Scientist: The target is a DUF4406 domain-containing protein from Dyadobacter: MKKIYISGKITGVPIEQARAKFAEAERILMCSGMDPVNPMKNGLPETASWKEHMVEDIEMLLDCQAILMLSCWRTSKGAKIKKAIAEQMGMEILTFKERNIDQKNSGAIRQS

The starting nanobody, numbered sequentially: EVQLVESGGGLVQAGGSLRLSCVASGITFSDDPNAWYRQPPGNERDWVATIADWLILLADSVKGRFTVSRDNAKNTLYLQMNSLEPEDTATYYCWDMDKNIWGQGTLVTVSS

Modelled complex:
């Protein structure tokens, strides 16, 4: 079963919105015969430092065969770093398909 | 009455193409993640493709050959199958993930 790391913006987003987005991705991956790795379930307290999260998350990422980049990744330093690691490790890169919600700052829609 | 109805199956020579359709009634496909599964003769159902508003996934065995899409106005899920191989022979099912509703299937036979 292919392990897929879910990567996206957590810092600077209301925590319950982040949890819901990661949980939806997790459910879709499970229903697609995959083994999702959700970093919001890494067991660290909400008060853990950014550095503590990055160390644990990179360990979890390195056990995966692919990374799923959620739509907000471009504004997240942590998600960008993990994407770079995944690229160098030869992991499959899956990108979030984004509808054009903000026409002033439209993002590119990418499909894996 | 809730129904998913697949169509477009048939006999095709290896290297050929088919387009499967799945029309939903009584539910709205665009509210949910949807999927295509297939059951080869004498085997279990295998996942083929998943589509949601923000994510498209394809099984490794069909990447580059199959495309999944959705027409929300027609409440219809599609599977475009190109470069068909004998191992693609199966009954193909559409599935609504959130409501756990399956179609009756459409048979695809790929001859060598």
């Amino acid at each position: 079963m292919k392990k897929i790391y879910i990567s996206g913006k957590i810092t600077g987003v209301p925590i319950e919105q982040a949890r819901a987005k990661f949980a939806e991705a997790e459910r879709i991956l499970m229903c697609s015969g995959m083994d999702p790795v959700n970093p919001m379930k890494n067991g660290l307290p909400e008060t853990a430092s950014w550095k503590e999260h990055m160390v644990e998350d990179i360990e979890m990422l390195l056990d995966c065969q692919a990374i799923l980049m959620l739509s907000c990744w471009r504004t997240s330093k942590g998600a960008k770093i993990k994407k770079a690691i995944a690229e160098q490790m030869g992991m499959e890169i899956l990108t979030f398909k984004e509808r054009n919600i903000d026409q002033k700052n439209s993002g590119a829609i990418r499909q894996s | 009455e809730v129904q998913l109805v697949e169509s477009g199956g048939g006999l095709v020579q290896a290297g050929g193409s088919l387009r499967l359709s799945c029309v939903a009634s009584g539910i709205t496909f665009s509210d949910d993640p949807n999927a295509w599964y297939r059951q080869p003769p004498g085997n279990e159902r295998d996942w083929v493709a998943t589509i949601a508003d923000w994510l498209i996934l394809l099984a490794d065995s069909v990447k580059g050959r199959f495309t999944v899409s959705r027409d929300n106005a027609k409440n219809t899920l599609y599977l475009q199958m190109n470069s068909l191989e004998p191992e693609d022979t199966a009954t193909y099912y559409c599935w609504d993930m959130d409501k756990n509703i399956w179609g009756q299937g459409t048979l695809v036979t790929v001859s060598s």

Colleague: All structures and effects here are computed, and none is measured by experiment.

Scientist: True or false: D31G+M97Y would boost predicted affinity. The binder's Asp31, in CDR1, has no steady contact, and Met97, in CDR3, rests on the target's Cys31.

Colleague: True, predicted affinity goes up, and this becomes the reference. The pose shifts, Tyr97 covers the target's Arg27, Met30 and Cys31, and Gly31 grazes Arg27. A broad ring plausibly suits that helix surface, though either mutation could contribute.

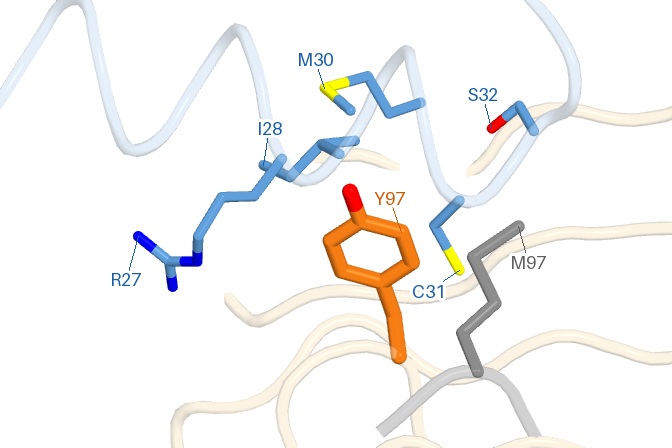
M97Y beside the target's Arg27, Met30 and Cys31, with the old side chain gray, the new one orange and target residues blue. In every panel, a dashed line is a polar contact in that particular model; the text follows the consensus of the predictions, so the two can differ.

Scientist: Is G31S+T50I+L57R predicted to bind tightly enough to be worth synthesizing? In CDR2, Thr50 touches the target's Cys31 and hydrogen-bonds to Ser32, while Leu57 lies against its Met34. The binder's Gly31 is at the fringe.

Colleague: No, it is predicted to bind far worse. No reliable pose emerges, so I can only suspect the loss of the threonine hydroxyl, or a charge placed on a greasy patch.

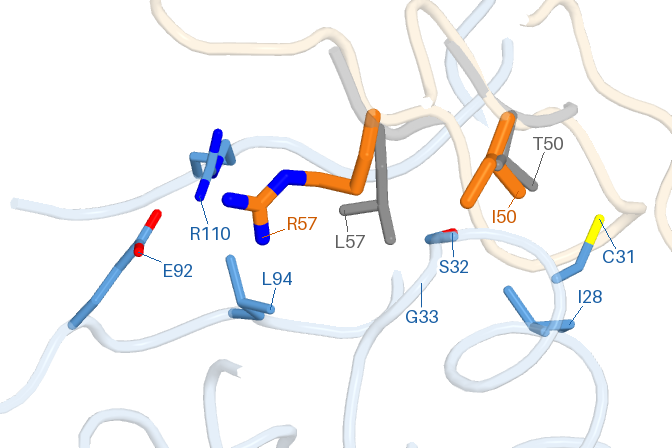
L57R and T50I laid onto the reference pose, near the target's Ile28, Cys31 and Ser32.

Scientist: Is predicted binding worse or better with G31D+I56T+Y97M? That replaces Gly31 and the Tyr97 ring, plus CDR2's Ile56, which brushes the target's Arg99.

Colleague: Worse, by prediction. The pose shifts, Asp31 and Thr56 find no steady partner, and Met97 reaches only the target's Ile28 and Cys31. Undoing the earlier pair probably costs coverage of the helix.

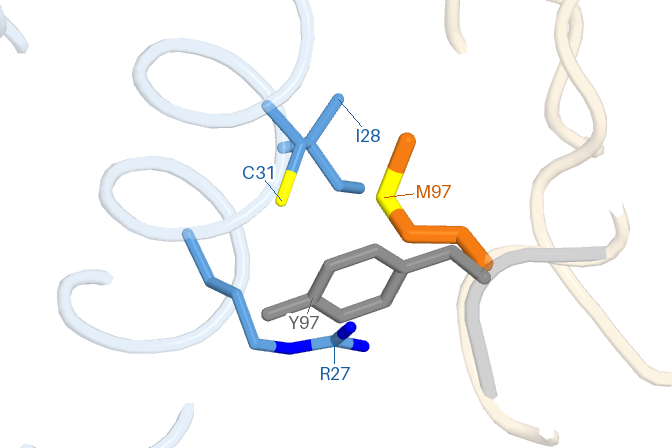
Y97M near the target's Arg27, Ile28 and Cys31, with the old binder laid onto the new pose.

Scientist: Does L55F+L58F+Y97N show enhanced computed affinity over the reference? CDR2's Leu55 sits on the target's Ile28 and Leu68, Leu58 has no steady partner, and Tyr97 covers the helix.

Colleague: No, predicted affinity is greatly diminished. In a shifted pose, Phe55 meets the target's Ile28, Phe96 and Glu98, and Phe58 grazes Lys97. Asn97 keeps only Cys31, and new backbone hydrogen bonds from CDR2 apparently cannot compensate.

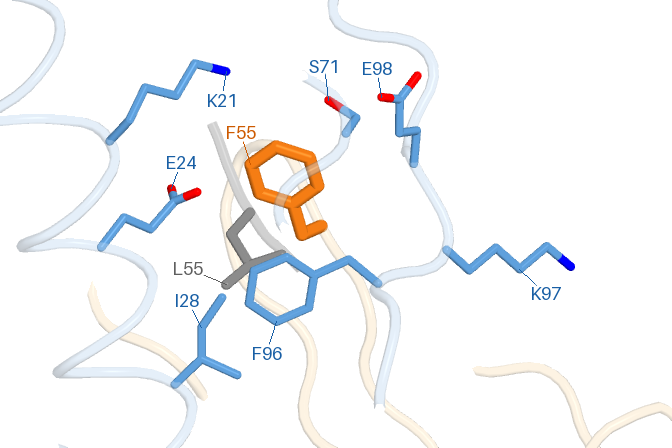
L55F near the target's Ile28, Phe96 and Glu98.

Scientist: Could G31Y+P33Q strengthen modelled binding? In CDR1, Gly31 skims the target's Arg27, and Pro33 rests against Arg27, Ile28 and Cys31.

Colleague: No, it is expected to reduce binding sharply. Gln33 keeps the target's Ile28 and Cys31, but Tyr31 only brushes Arg99. The binder shifts, and its framework Tyr37 loses a hydrogen bond to the target's Gly33 backbone. Added bulk in CDR1 may disturb the seating.

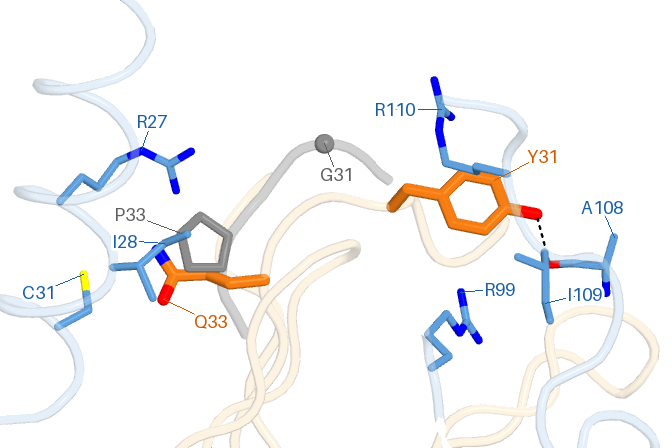
P33Q and G31Y, with the target's Arg27, Ile28, Cys31 and Arg99.

Scientist: If we swap in N34Q+I56D, is the binder expected to hold on any differently? Asn34, in CDR1, and Ile56 only graze the target's Cys31 and Arg99, respectively.

Colleague: Not really; the predicted hold is about the same, so the reference stays. Gln34 still skims the target's Cys31, and Asp56 forms a salt bridge with its Lys97. Such a pair may barely repay the cost of shedding water.

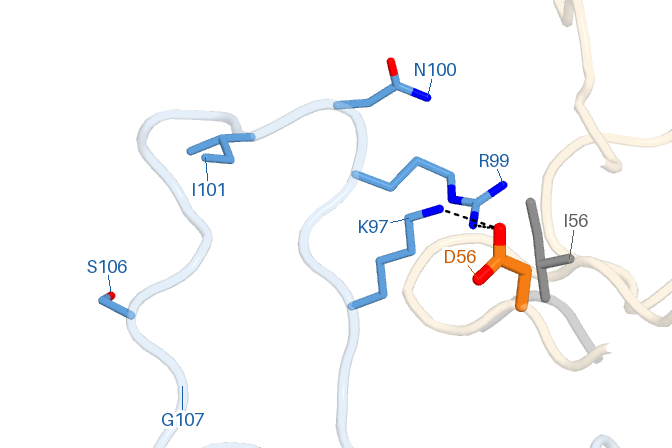
I56D near the target's Lys97 and Arg99.

Scientist: True or false: W54S+I56L would boost computed affinity. CDR2's Trp54 hydrogen-bonds to the target's Glu24 and lies against Ala25, Ile28, Leu70 and Phe96. Ile56 just reaches Arg99.

Colleague: True, predicted affinity rises, and this is the new reference. The pose shifts so that Ser54 and Leu56 pair backbone to backbone with the target's Arg99 and Lys97, respectively. Leu56 also leans on both, and the binder's Leu57 gains the target's Phe96. Removing the large ring may let CDR2 settle along this loop, though neither mutation is tested alone.

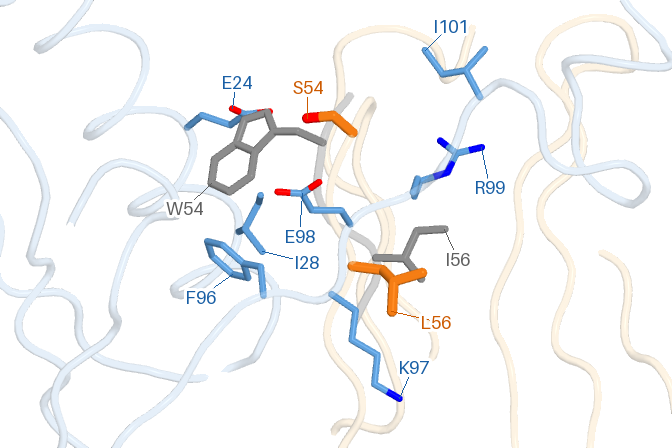
W54S and I56L, with the target's Glu24, Phe96, Lys97 and Arg99.

Scientist: Is P33A+L58Y worth making? Pro33 now touches the target's Arg27 and Cys31, and Leu58 brushes its Lys97.

Colleague: No, it is predicted to bind worse. Tyr58 settles against the target's Lys97, but Ala33 keeps only Cys31, and the binder's Gly31 loses its backbone hydrogen bond to Arg27. A looser grip on the helix may be responsible.

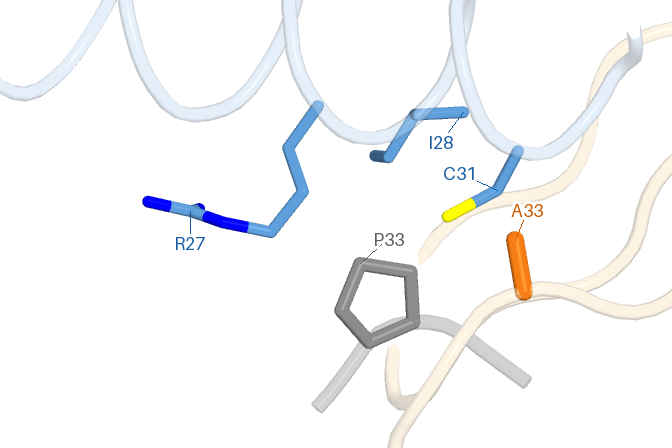
P33A beside the target's Arg27, Ile28 and Cys31.

Scientist: Is modelled binding worse or better with T50L+L58D? Thr50 hydrogen-bonds to the target's Ser32, and Leu58 skims its Lys97.

Colleague: Far worse in the prediction, with no trustworthy pose. Leucine cannot replace the hydroxyl's bond, which makes Thr50 a suspect again, but Asp58 could share the blame.

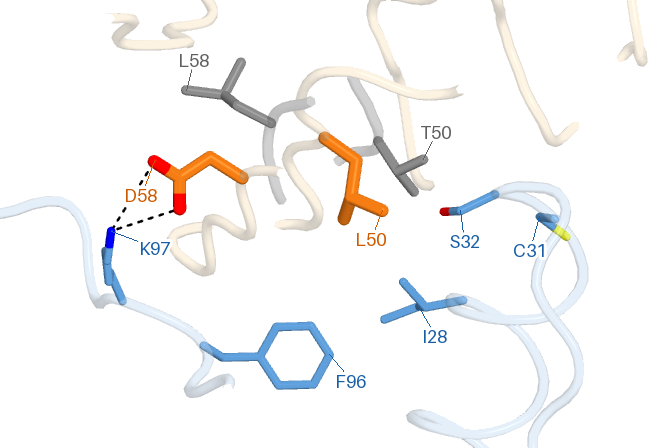
T50L and L58D, with the target's Cys31, Ser32 and Lys97.

Scientist: Does P33A+N34L+L58Y improve on the reference? Pro33 meets the target's Arg27 and Cys31, Asn34 grazes Cys31, and Leu58 grazes Lys97.

Colleague: Yes, predicted affinity is enhanced, and all three mutations carry forward. Ala33 rests on the target's Cys31, Leu34 hardly reaches it, and Tyr58 brushes Arg110. Since P33A+L58Y alone does worse, N34L makes the difference here. The contacts don't explain why; perhaps leucine supports the binder's own loop.

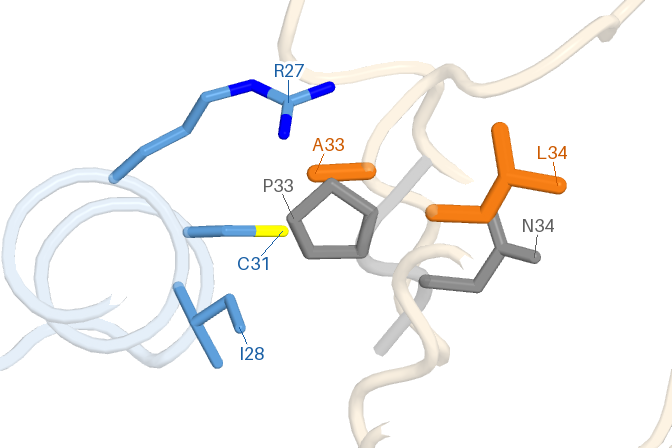
P33A and N34L near the target's Arg27, Ile28 and Cys31.

Scientist: Could S54A+W95Y strengthen computed binding? Ser54 pairs with the target's Arg99 backbone, and CDR3's Trp95 lies on its Cys31.

Colleague: No, predicted binding drops steeply, and the binder docks differently. Ala54 just reaches the target's Thr95, and Tyr95 has no steady contact. Alanine can make the same backbone bond as serine, so I lean toward the lost tryptophan as the cause.

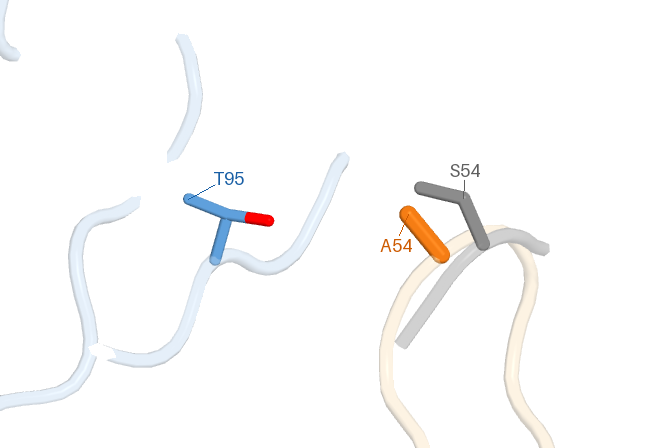
S54A near the target's Thr95, with the old binder laid onto the new pose.

Scientist: With S54W+Y58L, is the binder expected to hold on differently? Ser54 has that backbone bond, and Tyr58 lightly touches the target's Arg110.

Colleague: Yes, it is predicted to lose much of its hold. Trp54 keeps the bond and adds the target's Glu24 and Ile101, while Leu58 grazes Lys97. The contacts offer no clear reason for so large a drop.

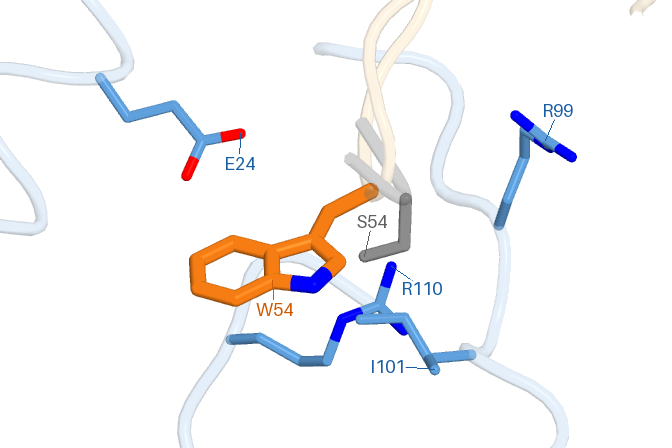
S54W with the target's Glu24, Arg99 and Ile101.

Scientist: True or false: S54W+Y97I would boost modelled affinity. Ser54 bonds to the target's Arg99, and Tyr97 spans its Arg27, Met30 and Cys31.

Colleague: False; predicted affinity falls a long way. The pose shifts, with Trp54 back on the target's Glu24, Ala25, Ile28 and Phe96, its backbone paired with Lys97. Ile97 retains only Cys31. Both the altered CDR2 pairing and the missing ring at binder position 97 could hurt.

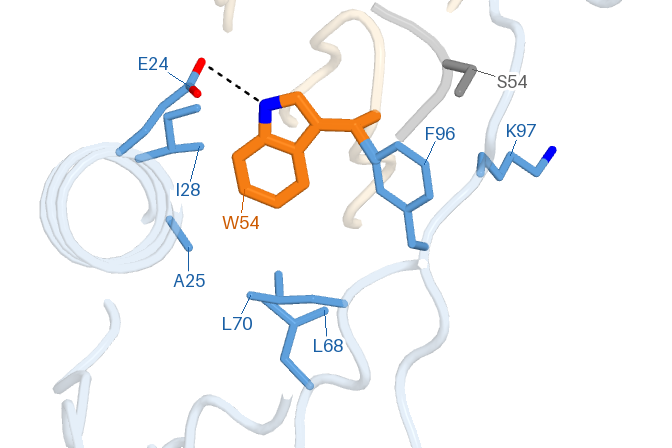
S54W near the target's Glu24, Ile28, Phe96 and Lys97, with the old binder laid onto the new pose.

Scientist: Is S54K+Y97F worth synthesizing? It replaces the same serine on the target's loop and tyrosine on its helix.

Colleague: Probably not; predicted binding looks unchanged, and the reference stands. Phe97 covers the same target residues, suggesting the ring matters more than the hydroxyl. Lys54 keeps the backbone bond and touches the target's Ile101, so that position need not be small.

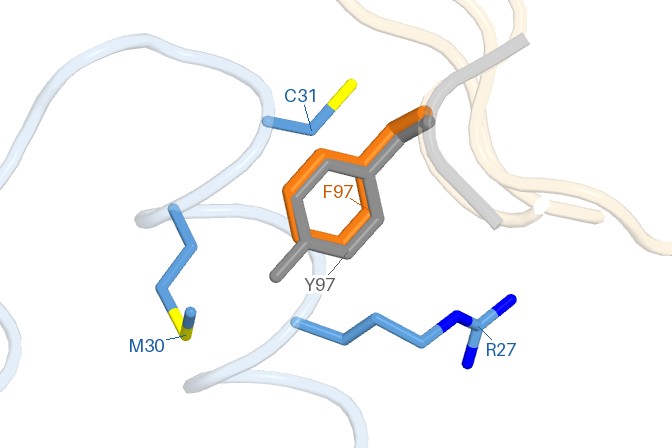
Y97F against the target's Arg27, Met30 and Cys31.

Scientist: Is predicted binding worse or better with T50I+S54T? Thr50 bonds to the target's Ser32, and Ser54 to its Arg99.

Colleague: Much worse, as modelled. Ile50 touches the target's Ile28, Cys31 and Ser32 without a hydrogen bond. Thr54 gains bonds to Lys21 and Glu24, but the pose shifts, pulling the binder's Leu57 off the target's Met34. The Thr50 hydroxyl may help set the pose.

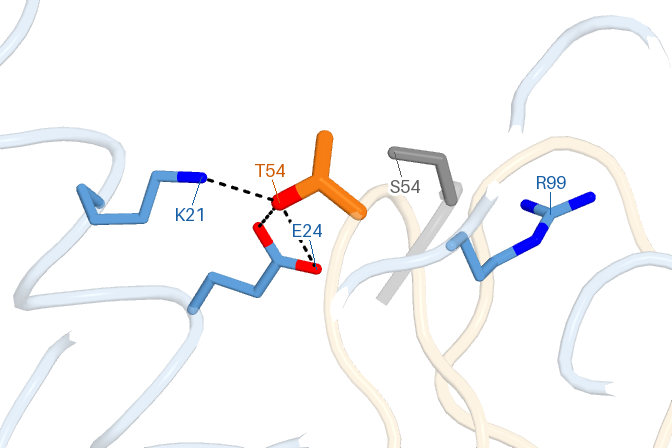
S54T near the target's Lys21, Glu24 and Arg99.

Scientist: Does G31F+L34Q show enhanced predicted affinity? Gly31's backbone hydrogen-bonds to the target's Arg27, and Leu34 skims its Cys31.

Colleague: No, computed affinity is strongly diminished. Neither new residue makes steady contact, and in the shifted pose the binder's Tyr97 loses the target's Arg27. CDR1 may depend on glycine's flexibility, leucine's support, or both.

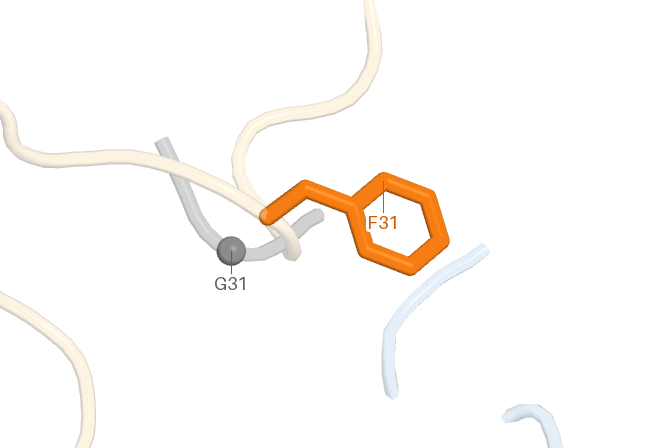
G31F with the old binder laid onto the new pose and no target residue close enough to draw.

Scientist: Could L56H+Y58F strengthen predicted binding? Leu56 pairs with the target's Lys97 backbone and lies against Lys97 and Arg99. Tyr58 brushes its Arg110.

Colleague: No, it is expected to weaken binding greatly. His56 keeps the backbone bond and the target's Arg99 but stops packing against Lys97, and Phe58 has no steady partner. Leucine may better suit the carbon stems of those long side chains, though these small changes hardly explain the drop.

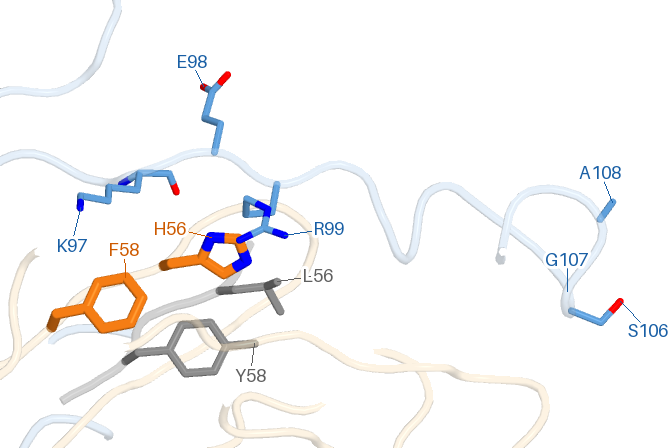
L56H and Y58F near the target's Lys97 and Arg99.

Scientist: If we swap in L56D+Y58P, does the modelled hold change? Again, Leu56 lies on the target's Lys97 and Arg99, and Tyr58 near Arg110.

Colleague: Yes, the predicted hold is far weaker. Asp56 keeps the backbone bond and forms a salt bridge with the target's Arg99, while Pro58 makes no steady contact. Aspartate at 56 appears tolerated in the earlier pose, so proline distorting the binder's backbone is a plausible cause.

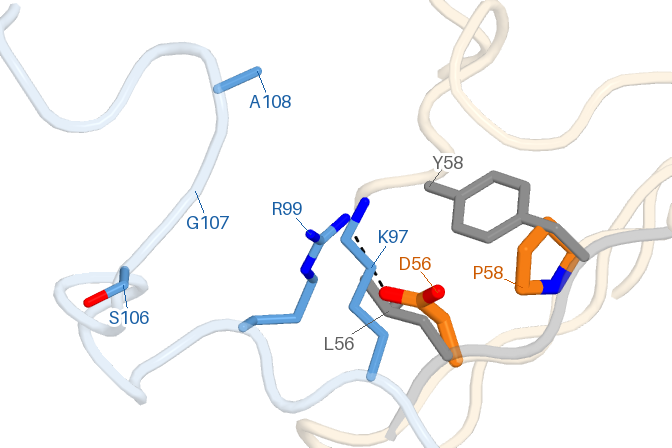
L56D and Y58P near the target's Lys97 and Arg99.

Scientist: True or false: L57T+Y58N would boost computed affinity. Leu57 bridges the target's Met34 and Phe96, and Tyr58 skims its Arg110.

Colleague: False; predicted affinity goes down. Thr57 keeps the target's Phe96 but loses Met34, and Asn58 finds no steady partner. Threonine is probably too short to span that hydrophobic pair.

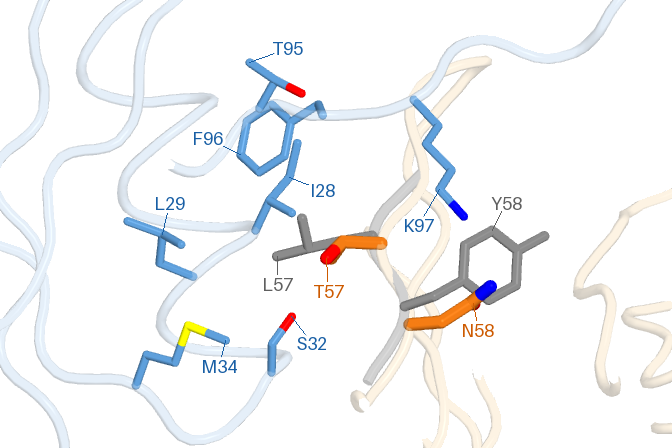
L57T and Y58N with the target's Met34, Phe96 and Lys97.

Scientist: Which design comes out best overall?

Colleague: The one carrying D31G+P33A+N34L+W54S+I56L+L58Y+M97Y, predicted to bind far better than the start, with a confidently modelled interface: EVQLVESGGGLVQAGGSLRLSCVASGITFSGDALAWYRQPPGNERDWVATIADSLLLYADSVKGRFTVSRDNAKNTLYLQMNSLEPEDTATYYCWDYDKNIWGQGTLVTVSS

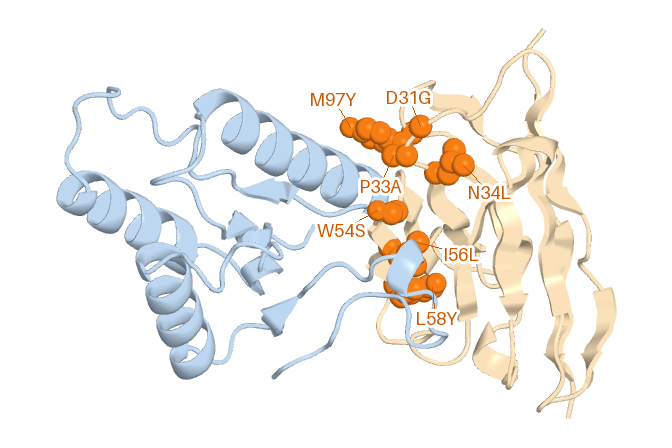
The final complex, target pale blue and binder pale orange, with side chains that differ from the start as orange spheres.

Scientist: So what does this target want from a binder?

Colleague: On the target's helix, the predictions favor an aromatic ring at binder position 97 over Arg27, Met30 and Cys31. The binder's Trp95 and Ala33 also rest on the target's Cys31, Asp98 forms a salt bridge with its Arg27, and Thr50 offers a hydroxyl to its Ser32. From the framework, Tyr37 bonds to the target's backbone and Trp47 covers its Ser32 and Met34.

Along the target's loop, they favor backbone pairing from binder positions 54 and 56 to Arg99 and Lys97, with serine or lysine at 54 and leucine at 56. The binder's Leu55 and Leu57 cover the hydrophobic patch formed by the target's Ile28, Met34 and Phe96. Its Gly31, Leu34 and Tyr58 seem worth keeping despite little direct contact.

They disfavor bulk at binder position 31, purely hydrophobic replacements for Thr50, tryptophan at 54, polar residues at 57 and losing the ring at 97. Most of this is inferred from combined mutations, and extra salt bridges or hydrogen bonds are no guarantee of a predicted gain.